# Tuning a nanobody against a Brachyspira sulfurtransferase

The target is a sulfurtransferase from Brachyspira: MLKSLNVQEAADLIKSGNDIKLLDVRSKMEVNMTGAIEGSILIDLNDPKAENLVNGLDKSEKYLLYCATGARSEALANYMDRNGFNEIYYLIYAGHSQLAMALAK

The starting binder is a nanobody, numbered sequentially along its chain: EVQLVESGGGVVQPGGSLRLSCAASGFTGNFDFTYWYRQAAGIERELIASIIGNSMITYVDSVKGRFTISRDNSENTMYLQMNSLRAEDTGLYYCTAVIVDYDLGPDSPGKYWGQGTLVTVSS

Predicted structure:
Amino acid sequence: MLKSLNVQEAADLIKSGNDIKLLDVRSKMEVNMTGAIEGSILIDLNDPKAENLVNGLDKSEKYLLYCATGARSEALANYMDRNGFNEIYYLIYAGHSQLAMALAK
Amino acid sequence: EVQLVESGGGVVQPGGSLRLSCAASGFTGNFDFTYWYRQAAGIERELIASIIGNSMITYVDSVKGRFTISRDNSENTMYLQMNSLRAEDTGLYYCTAVIVDYDLGPDSPGKYWGQGTLVTVSS
Repeated sequence: MLKSLNVQEAADLIKSGNDIKLLDVRSKMEVNMTGAIEGSILIDLNDPKAENLVNGLDKSEKYLLYCATGARSEALANYMDRNGFNEIYYLIYAGHSQLAMALAK
Repeated sequence: EVQLVESGGGVVQPGGSLRLSCAASGFTGNFDFTYWYRQAAGIERELIASIIGNSMITYVDSVKGRFTISRDNSENTMYLQMNSLRAEDTGLYYCTAVIVDYDLGPDSPGKYWGQGTLVTVSS
């Protein structure tokens, strides 16, 4: 299952306590500037280890992907969906800044 | 300023080959080439291939086995090798990338599009 979420839906999913795994699909530099949402796994697509990290994830878990604007998250989510991942959500048309703000309420 | 420039389009016969390039310039920081799209006349733009990072590659069924996407990090360039071309492959081909410009800060990433390069497959 592959589904895009808006900011409020993503925030609600995280708050629901449904054991969602968070993937931050930003570069290491971006994360160094802002931090990541607590508990996030960093997937830097320019890191040579990125493919191995993704392929090593438990495909039966629930994942919520976010980046800065949604484009990298959408790309990786589609790759994961085609590679046997069962339940994938991604934040579209928004990113870390908007999601972090929604979670702080 | 960030630029994406496609090149390599042209007129070929069915069964022929073309190699498209998408070159990125005008930024400091990371970039990702994410997608190749094509658009035939009167039809919505169609995603055909992606490369995510260096090696996470996906193709749509209609081009699988005929098209190969690749990336040259030393030249900030993405390629689409198109073999066994068919009339239905005719269209305008676009690349897109997400580019991080470190000079503009962590919320600066944007999705950029090239102007397109025309591929015509005609008998």

Every structure and binding outcome here is a prediction from a modelled interface, not a measurement.

## 1. Tyr102 to Trp

Each variant is compared with its parent, the best design so far, which for now is the starting nanobody. The binder's Tyr102, in the CDR3 loop, rests against the target's Met29. With Trp in its place, predicted binding is on par with the parent, so the swap is not kept.

Trp102 still meets Met29, while the binder's Phe31 loses a backbone hydrogen bond to the target's Asn46. Methionine packs well against aromatic rings, and a larger ring seems to add little.

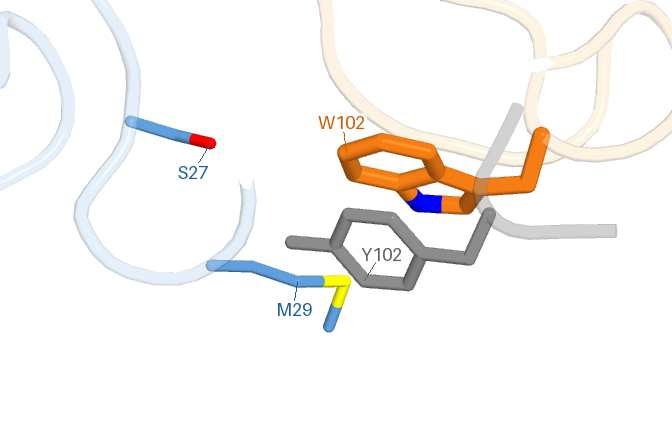
Tyr102 to Trp, with the old side chain in gray, the new one in orange and the target's Ser27 and Met29 in blue. These views use one predicted model apiece and draw its polar contacts as dashes; some don't hold up in repeat predictions, and the text doesn't count them.

## 2. Gly53 to Phe

The binder's Gly53, in CDR2, only grazes the target's Leu45. When it becomes Phe, binding is predicted to worsen sharply, and Gly stays.

The modelled complex is too uncertain to read contacts from. Glycine needs little room and allows unusual backbone angles, so a large ring may crowd or strain the loop.

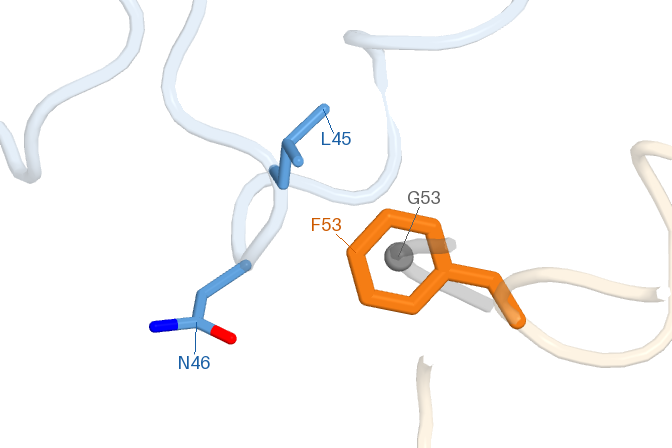
Gly53 to Phe, beside the target's Leu45 and Asn46.

## 3. Pro106 to Trp

In the binder's CDR3, Pro106 lies against the target's Met33 and Thr34. Carrying Trp here, the nanobody is expected to attach less firmly, and the swap is dropped.

No reliable binding arrangement emerges. One possibility is that the broad, rigid indole is hard to accommodate where a compact proline sat.

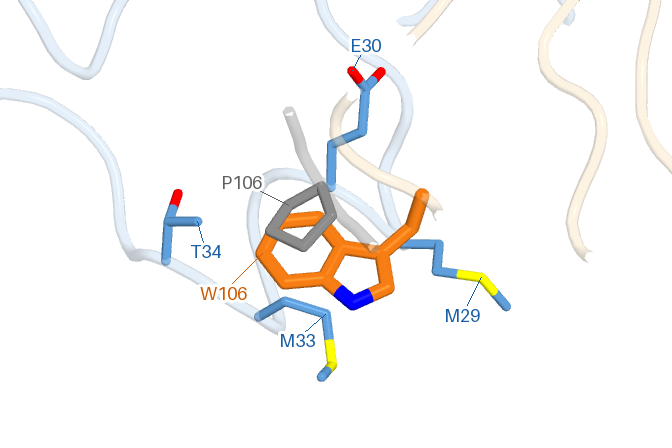
Pro106 to Trp, with the target's Met29, Glu30, Met33 and Thr34.

## 4. Val100 to Trp

The binder's Val100, also in CDR3, touches Glu30 on a target helix. The predicted outcome for Trp is a looser binder than the parent, so Val remains.

This variant cannot be placed on the target with confidence. Trp may simply be too large for the space, though no smaller replacement tests that idea.

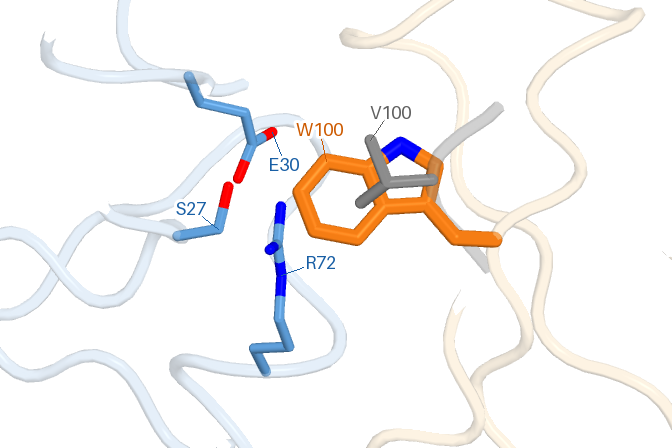
Val100 to Trp, near the target's Ser27, Glu30 and Arg72.

## 5. Pro109 to Lys

Further along the binder's CDR3, Pro109 sits against Ala68 in a target loop. On swapping it for Lys, computed binding worsens, and the parent stands.

There is no trustworthy structure to inspect. The target's Arg72 is nearby, however, so a second positive charge may be unwelcome.

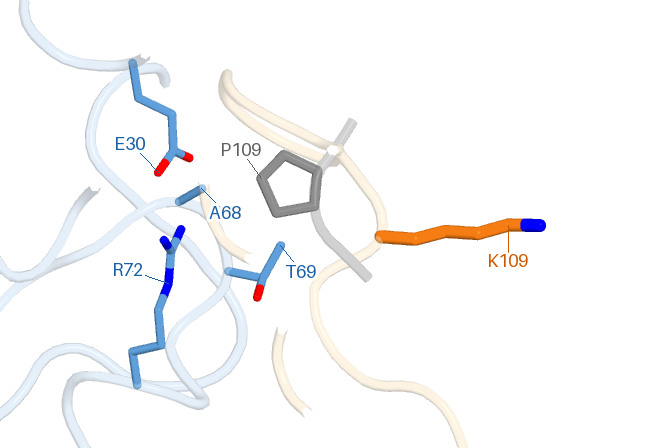
Pro109 to Lys, laid onto the parent's pose, with the target's Glu30, Ala68, Thr69 and Arg72.

## 6. Asp32 to Phe

In the binder's CDR1, Asp32 contacts the target's Leu45 and hydrogen-bonds to its Asn46. With Phe instead, the nanobody is predicted to attach about as firmly, and Asp is retained.

The ring gives up the hydrogen bond but lies against the target's Leu45, Asn46 and Arg72. Broader packing plausibly makes up for the lost polar contact.

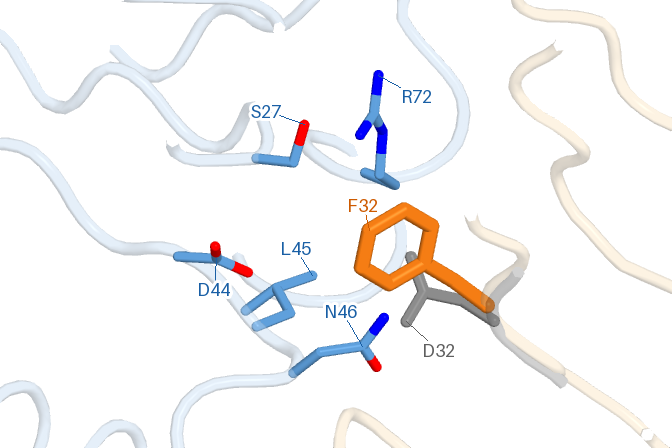
Asp32 to Phe, among target residues including Leu45, Asn46 and Arg72.

## 7. Asp32 to Gly

This swap removes the binder's Asp32 side chain from its place by the target's Leu45 and Asn46. The prediction is a looser binder than the parent, and Gly is set aside.

The new contacts are uncertain. Since Phe is tolerated here, the likely problem is that Gly offers nothing in exchange for the contacts of Asp, and it may also make CDR1 floppier.

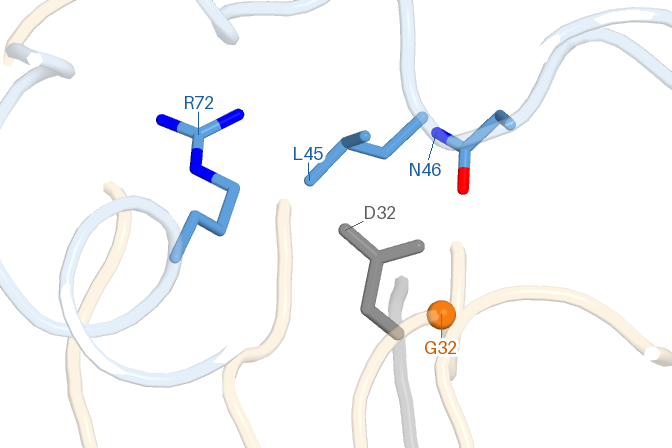
Asp32 to Gly, with the target's Leu45, Asn46 and Arg72.

## 8. Tyr102 to Asn

Here the binder's Tyr102, the ring against the target's Met29, becomes a small polar Asn. Binding is predicted to weaken, so Tyr stays.

Modelling gives no dependable view of this complex. Set beside the Trp variant, the result suggests that Met29 needs a broad nonpolar face, which a short amide cannot supply.

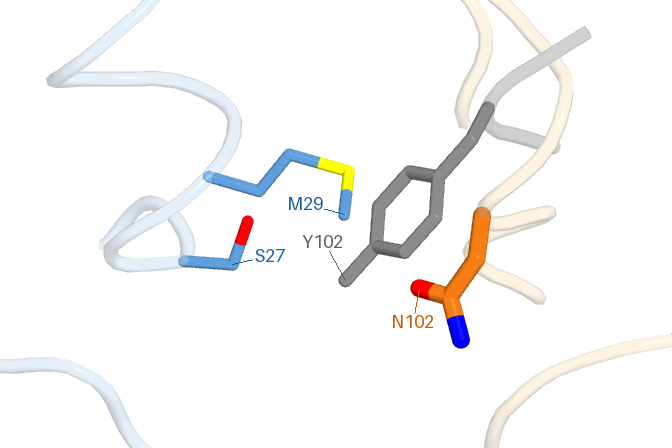
Tyr102 to Asn, next to the target's Ser27 and Met29.

## 9. Pro109 to Glu

The binder's Pro109, which touches the target's Ala68, now becomes Glu. Carrying this swap, the nanobody is expected to attach more firmly, and the variant becomes the parent.

Glu109 nestles against the target's Ala68, Thr69 and Arg72. It hydrogen-bonds to the backbone of Thr69 and Arg72 and to the Thr69 side chain, and forms a salt bridge with Arg72. Here a target loop runs into a helix, a place where backbone NH groups often welcome a negative charge, which would also explain why Lys fares poorly. The gain comes despite two losses in the binder's CDR1: Phe31's backbone hydrogen bond to the target's Asn46, and Asp32's contact with its Leu45.

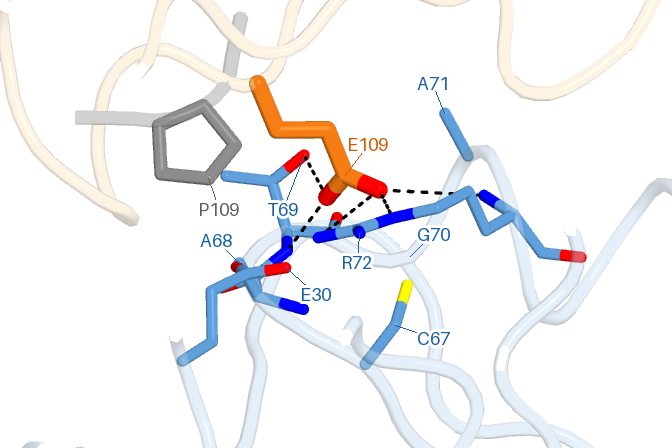
Pro109 to Glu, with the target's Glu30 and the stretch from Cys67 to Arg72.

## 10. Met56 to Phe

The binder's Met56, in CDR2, fits among the target's helical residues Ala50, Glu51, Val54, Leu76 and Tyr79. With Phe, the computed outcome is a looser binder than the parent, so Met is kept.

Phe56 reaches all the same residues and the target's Leu45 too, while the binder's Asn30 loses touch with the target's Asn46. Touching more does not guarantee a better fit. Flexible Met probably follows this largely hydrophobic pocket better than a rigid ring can.

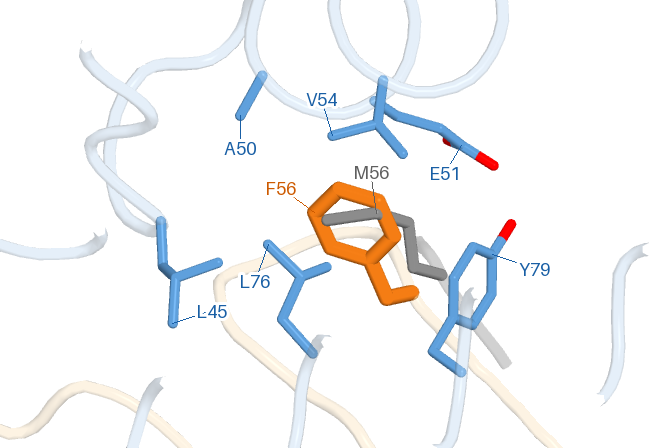
Met56 to Phe, amid the target's Leu45, Ala50, Glu51, Val54, Leu76 and Tyr79.

## 11. Pro106 to Arg

In the current parent, the binder's Pro106 contacts the target's Glu30 and Met33. When it becomes Arg, predicted binding holds, and the parent is unchanged.

Arg106 finds no lasting partner, while the binder's Val100 picks up the target's Arg72. The proline's contacts thus look dispensable. A flexible Arg can perhaps turn toward solvent more easily than Trp, although those swaps were made in different parents.

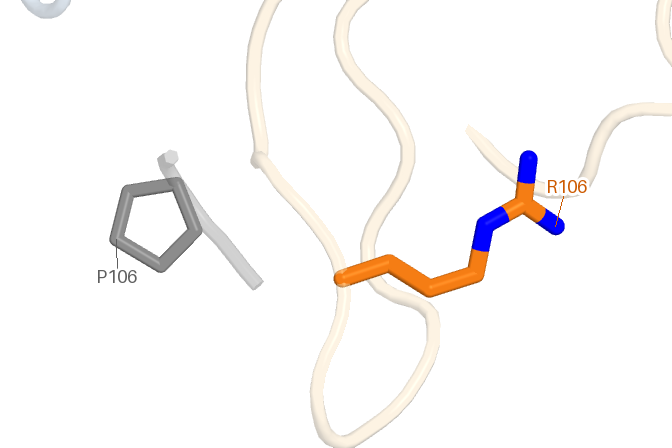
Pro106 to Arg, with the parent laid onto the new pose and no target residue near enough to draw.

## 12. Thr58 to Leu

Thr58, in the binder's CDR2, leans on Arg82 in a target helix. Carrying Leu, the nanobody is expected to attach with similar firmness, and the swap is not adopted.

Leu58 keeps Arg82 and adds the target's Tyr79, which the binder's Ile52 now touches too. The contacts do not explain why this extra packing brings no clear benefit.

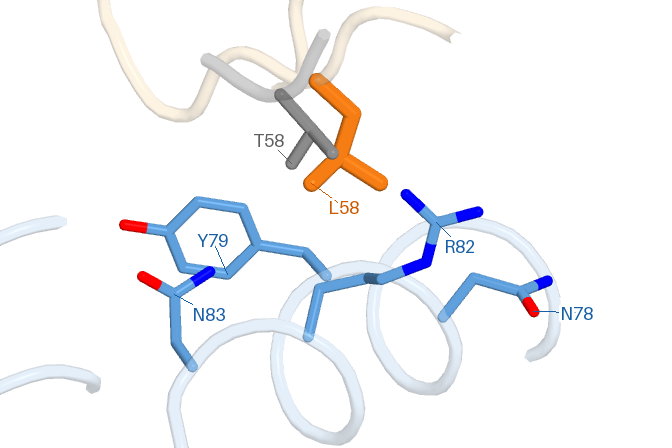
Thr58 to Leu, by the target's Asn78, Tyr79, Arg82 and Asn83.

## 13. Met56 to Trp

Trp now replaces the binder's Met56 in the pocket lined by the target's Ala50, Glu51, Val54, Leu76 and Tyr79. The predicted result is a far looser binder than the parent, and Met stays.

No convincing docked structure is found. With Phe costly and the larger Trp much more so, the pocket appears to have little room for rigid bulk.

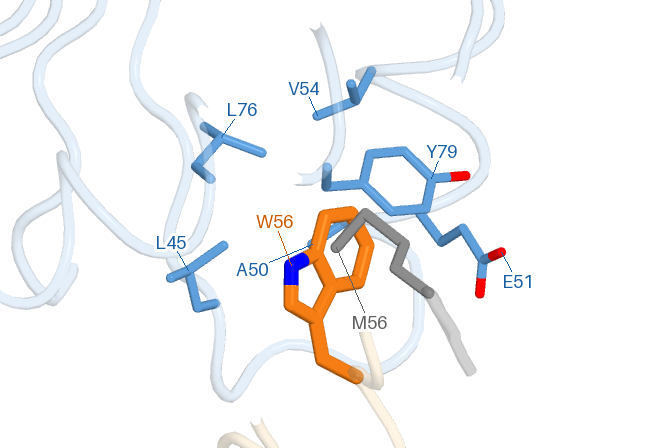
Met56 to Trp, with the target's Leu45, Ala50, Glu51, Val54, Leu76 and Tyr79.

## 14. Phe33 to Val

The binder's Phe33, in CDR1, presses on Ala71, Arg72 and Ala75 of a target helix. With Val there, computed binding improves, and Val33 joins Glu109 in the parent.

Val33 keeps Arg72 and Ala75 but no longer reaches Ala71. The binder's Asp32 regains the target's Leu45, while the binder's Tyr35 leaves Ala75. A smaller hydrophobic side chain may let CDR1 settle more comfortably against the target.

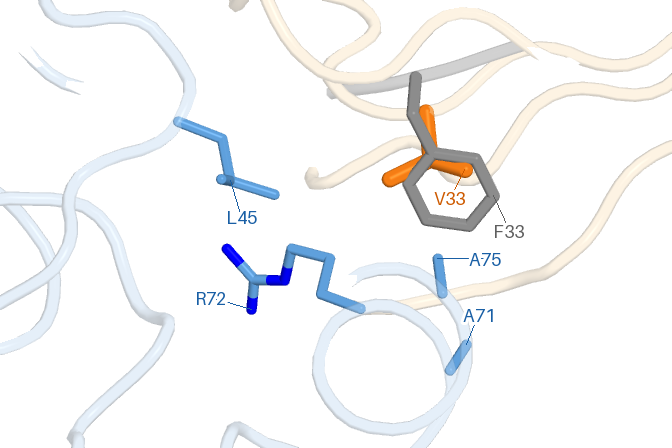
Phe33 to Val, facing the target's Leu45, Ala71, Arg72 and Ala75.

## 15. Ser55 to His

Ser55, in the binder's CDR2, hydrogen-bonds to the target's Glu51. Bearing His instead, the nanobody is predicted to hold on about equally well, so Ser remains.

His55 rests against Glu51 without the hydrogen bond, and the binder's Pro106 gains contact with the target's Glu30. This looks like an even trade of polar contact for packing.

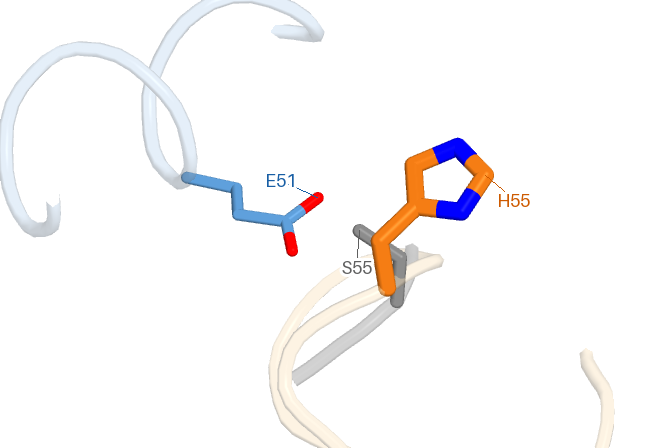
Ser55 to His, beside the target's Glu51.

## 16. Phe31 to Ile

In this parent, the binder's Phe31, in CDR1, makes no consistent contact with the target. For Ile, the predicted outcome is a tighter binder, and the swap is carried forward.

Ile31 only brushes the target's Asn46, too little to explain the gain directly. Its neighbor Asp32, however, now packs against the target's Arg72, so the benefit may come from a change in how the loop sits.

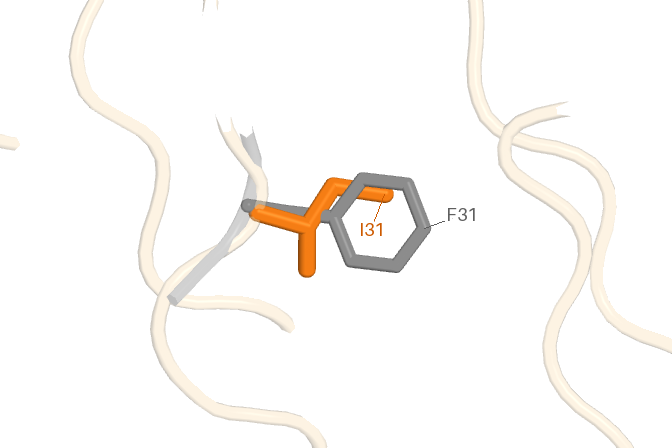
Phe31 to Ile, with no target residue close enough to be shown.

## 17. Gly53 to Phe

With Ile31, Val33 and Glu109 in place, the binder's Gly53 still just skims the target's Leu45. On changing it to Phe in this setting, predicted binding worsens, and Gly is kept.

This time the contacts can be read. Phe53 meets the target's Asn46, while the binder's Ile52 and Val100 gain the target's Leu76 and Arg72, respectively. Those additions do not account for the loss, but a penalty in two different parents suggests that the loop depends on glycine's small size or backbone freedom.

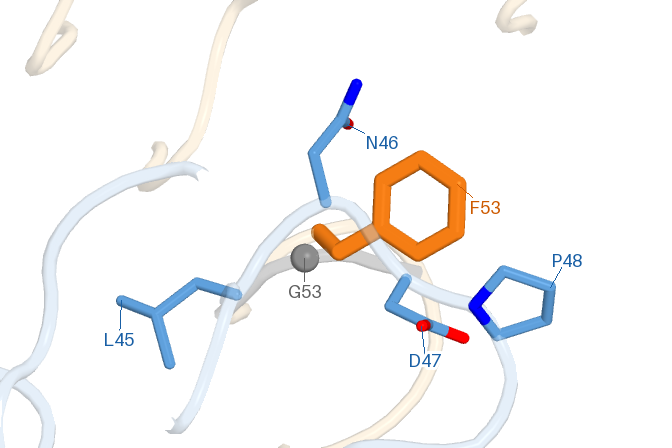
Gly53 to Phe, alongside the target's Leu45, Asn46, Asp47 and Pro48.

## 18. Thr58 to Ser

The binder's Thr58, lying against the target's Arg82, loses a methyl group to become Ser. Carrying this swap, the nanobody is expected to attach about as firmly, and the parent stands.

Ser58 hydrogen-bonds to Arg82, and the binder's Asp107 gains a hydrogen bond to the target's Ser97. With Thr, Leu and Ser all comparable, Arg82 seems to accept either packing or a polar partner.

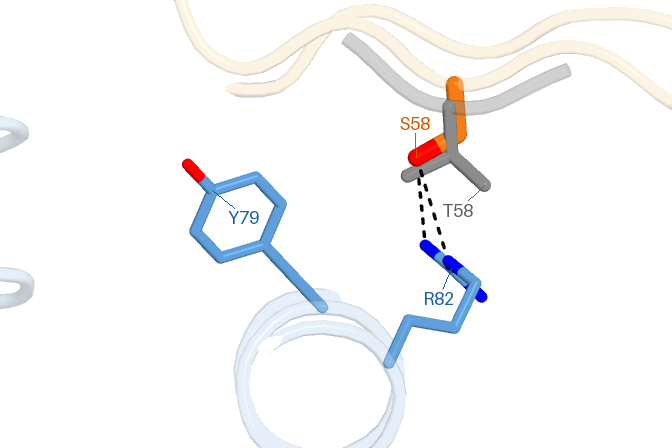
Thr58 to Ser, near the target's Tyr79 and Arg82.

## 19. Tyr102 to Phe

This swap takes the hydroxyl off the binder's Tyr102, which lies against the target's Met29. The prediction is a binder on par with the parent, so Tyr is retained.

Phe102 preserves the Met29 contact. Elsewhere, the binder's Pro106 reaches the target's Thr34, and its Asp107 hydrogen-bonds to the target's Ser97. The ring appears to be what matters at position 102, since Tyr, Trp and Phe all serve and Asn does not.

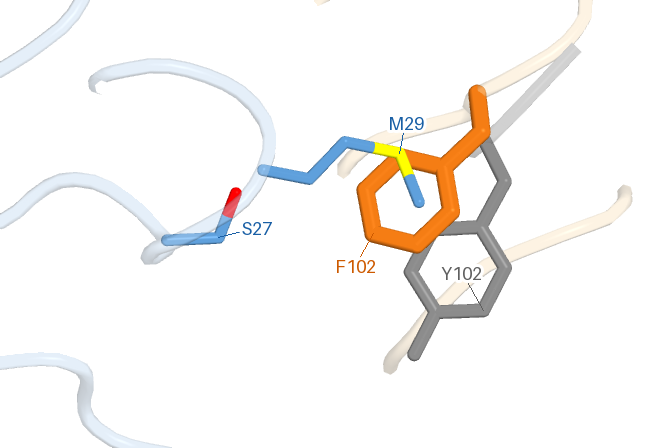
Tyr102 to Phe, with the target's Ser27 and Met29.

## What this target wants from a binder

The best design combines Pro109 to Glu, Phe33 to Val and Phe31 to Ile, and is predicted to bind far better than the starting nanobody, with a confidently modelled interface.

Its sequence is: EVQLVESGGGVVQPGGSLRLSCAASGFTGNIDVTYWYRQAAGIERELIASIIGNSMITYVDSVKGRFTISRDNSENTMYLQMNSLRAEDTGLYYCTAVIVDYDLGPDSEGKYWGQGTLVTVSS

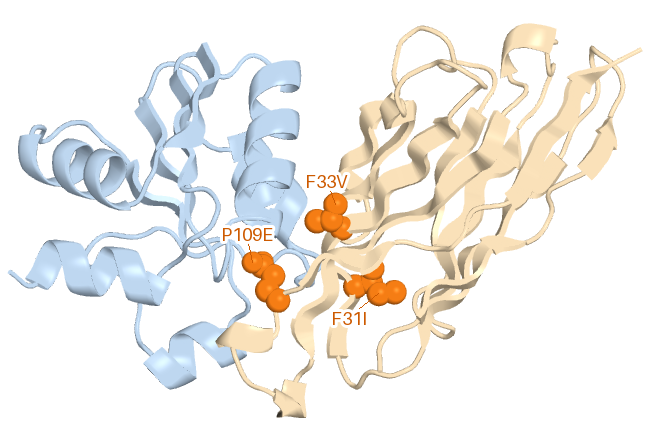
The final complex, with the target in pale blue, the binder in pale orange and the changed side chains Ile31, Val33 and Glu109 as orange spheres.

In the binder's CDR3, the predictions favor Glu at 109, whose carboxylate in the final design hydrogen-bonds to the target's Thr69 side chain and the backbone of Thr69 and Gly70, and pairs with Arg72. They also favor an aromatic ring at 102 against the target's Met29.

In CDR2, they favor flexible, hydrophobic Met at 56 for the pocket around the target's Val54, Leu76 and Tyr79, along with Gly at 53. The binder's Ile52, never varied, adds packing against the target's Leu45, Ala75 and Tyr79.

In CDR1, they prefer smaller branched side chains to Phe: Val at 33, against the target's Ala75, and Ile at 31, which probably acts indirectly. Position 32 seems to need a side chain that reaches the target. In the final design, Asp32 touches the target's Leu45, hydrogen-bonds to Asn46 and forms its own salt bridge with Arg72.

Binder positions 55 and 58 tolerate the swaps tried, and 106 accepts Arg. The predictions argue against Lys at 109, Gly at 32 and Asn at 102, and against large rings at 53, 56, 100 and 106. On this surface, they reward well-placed charge and a comfortable fit more than added bulk.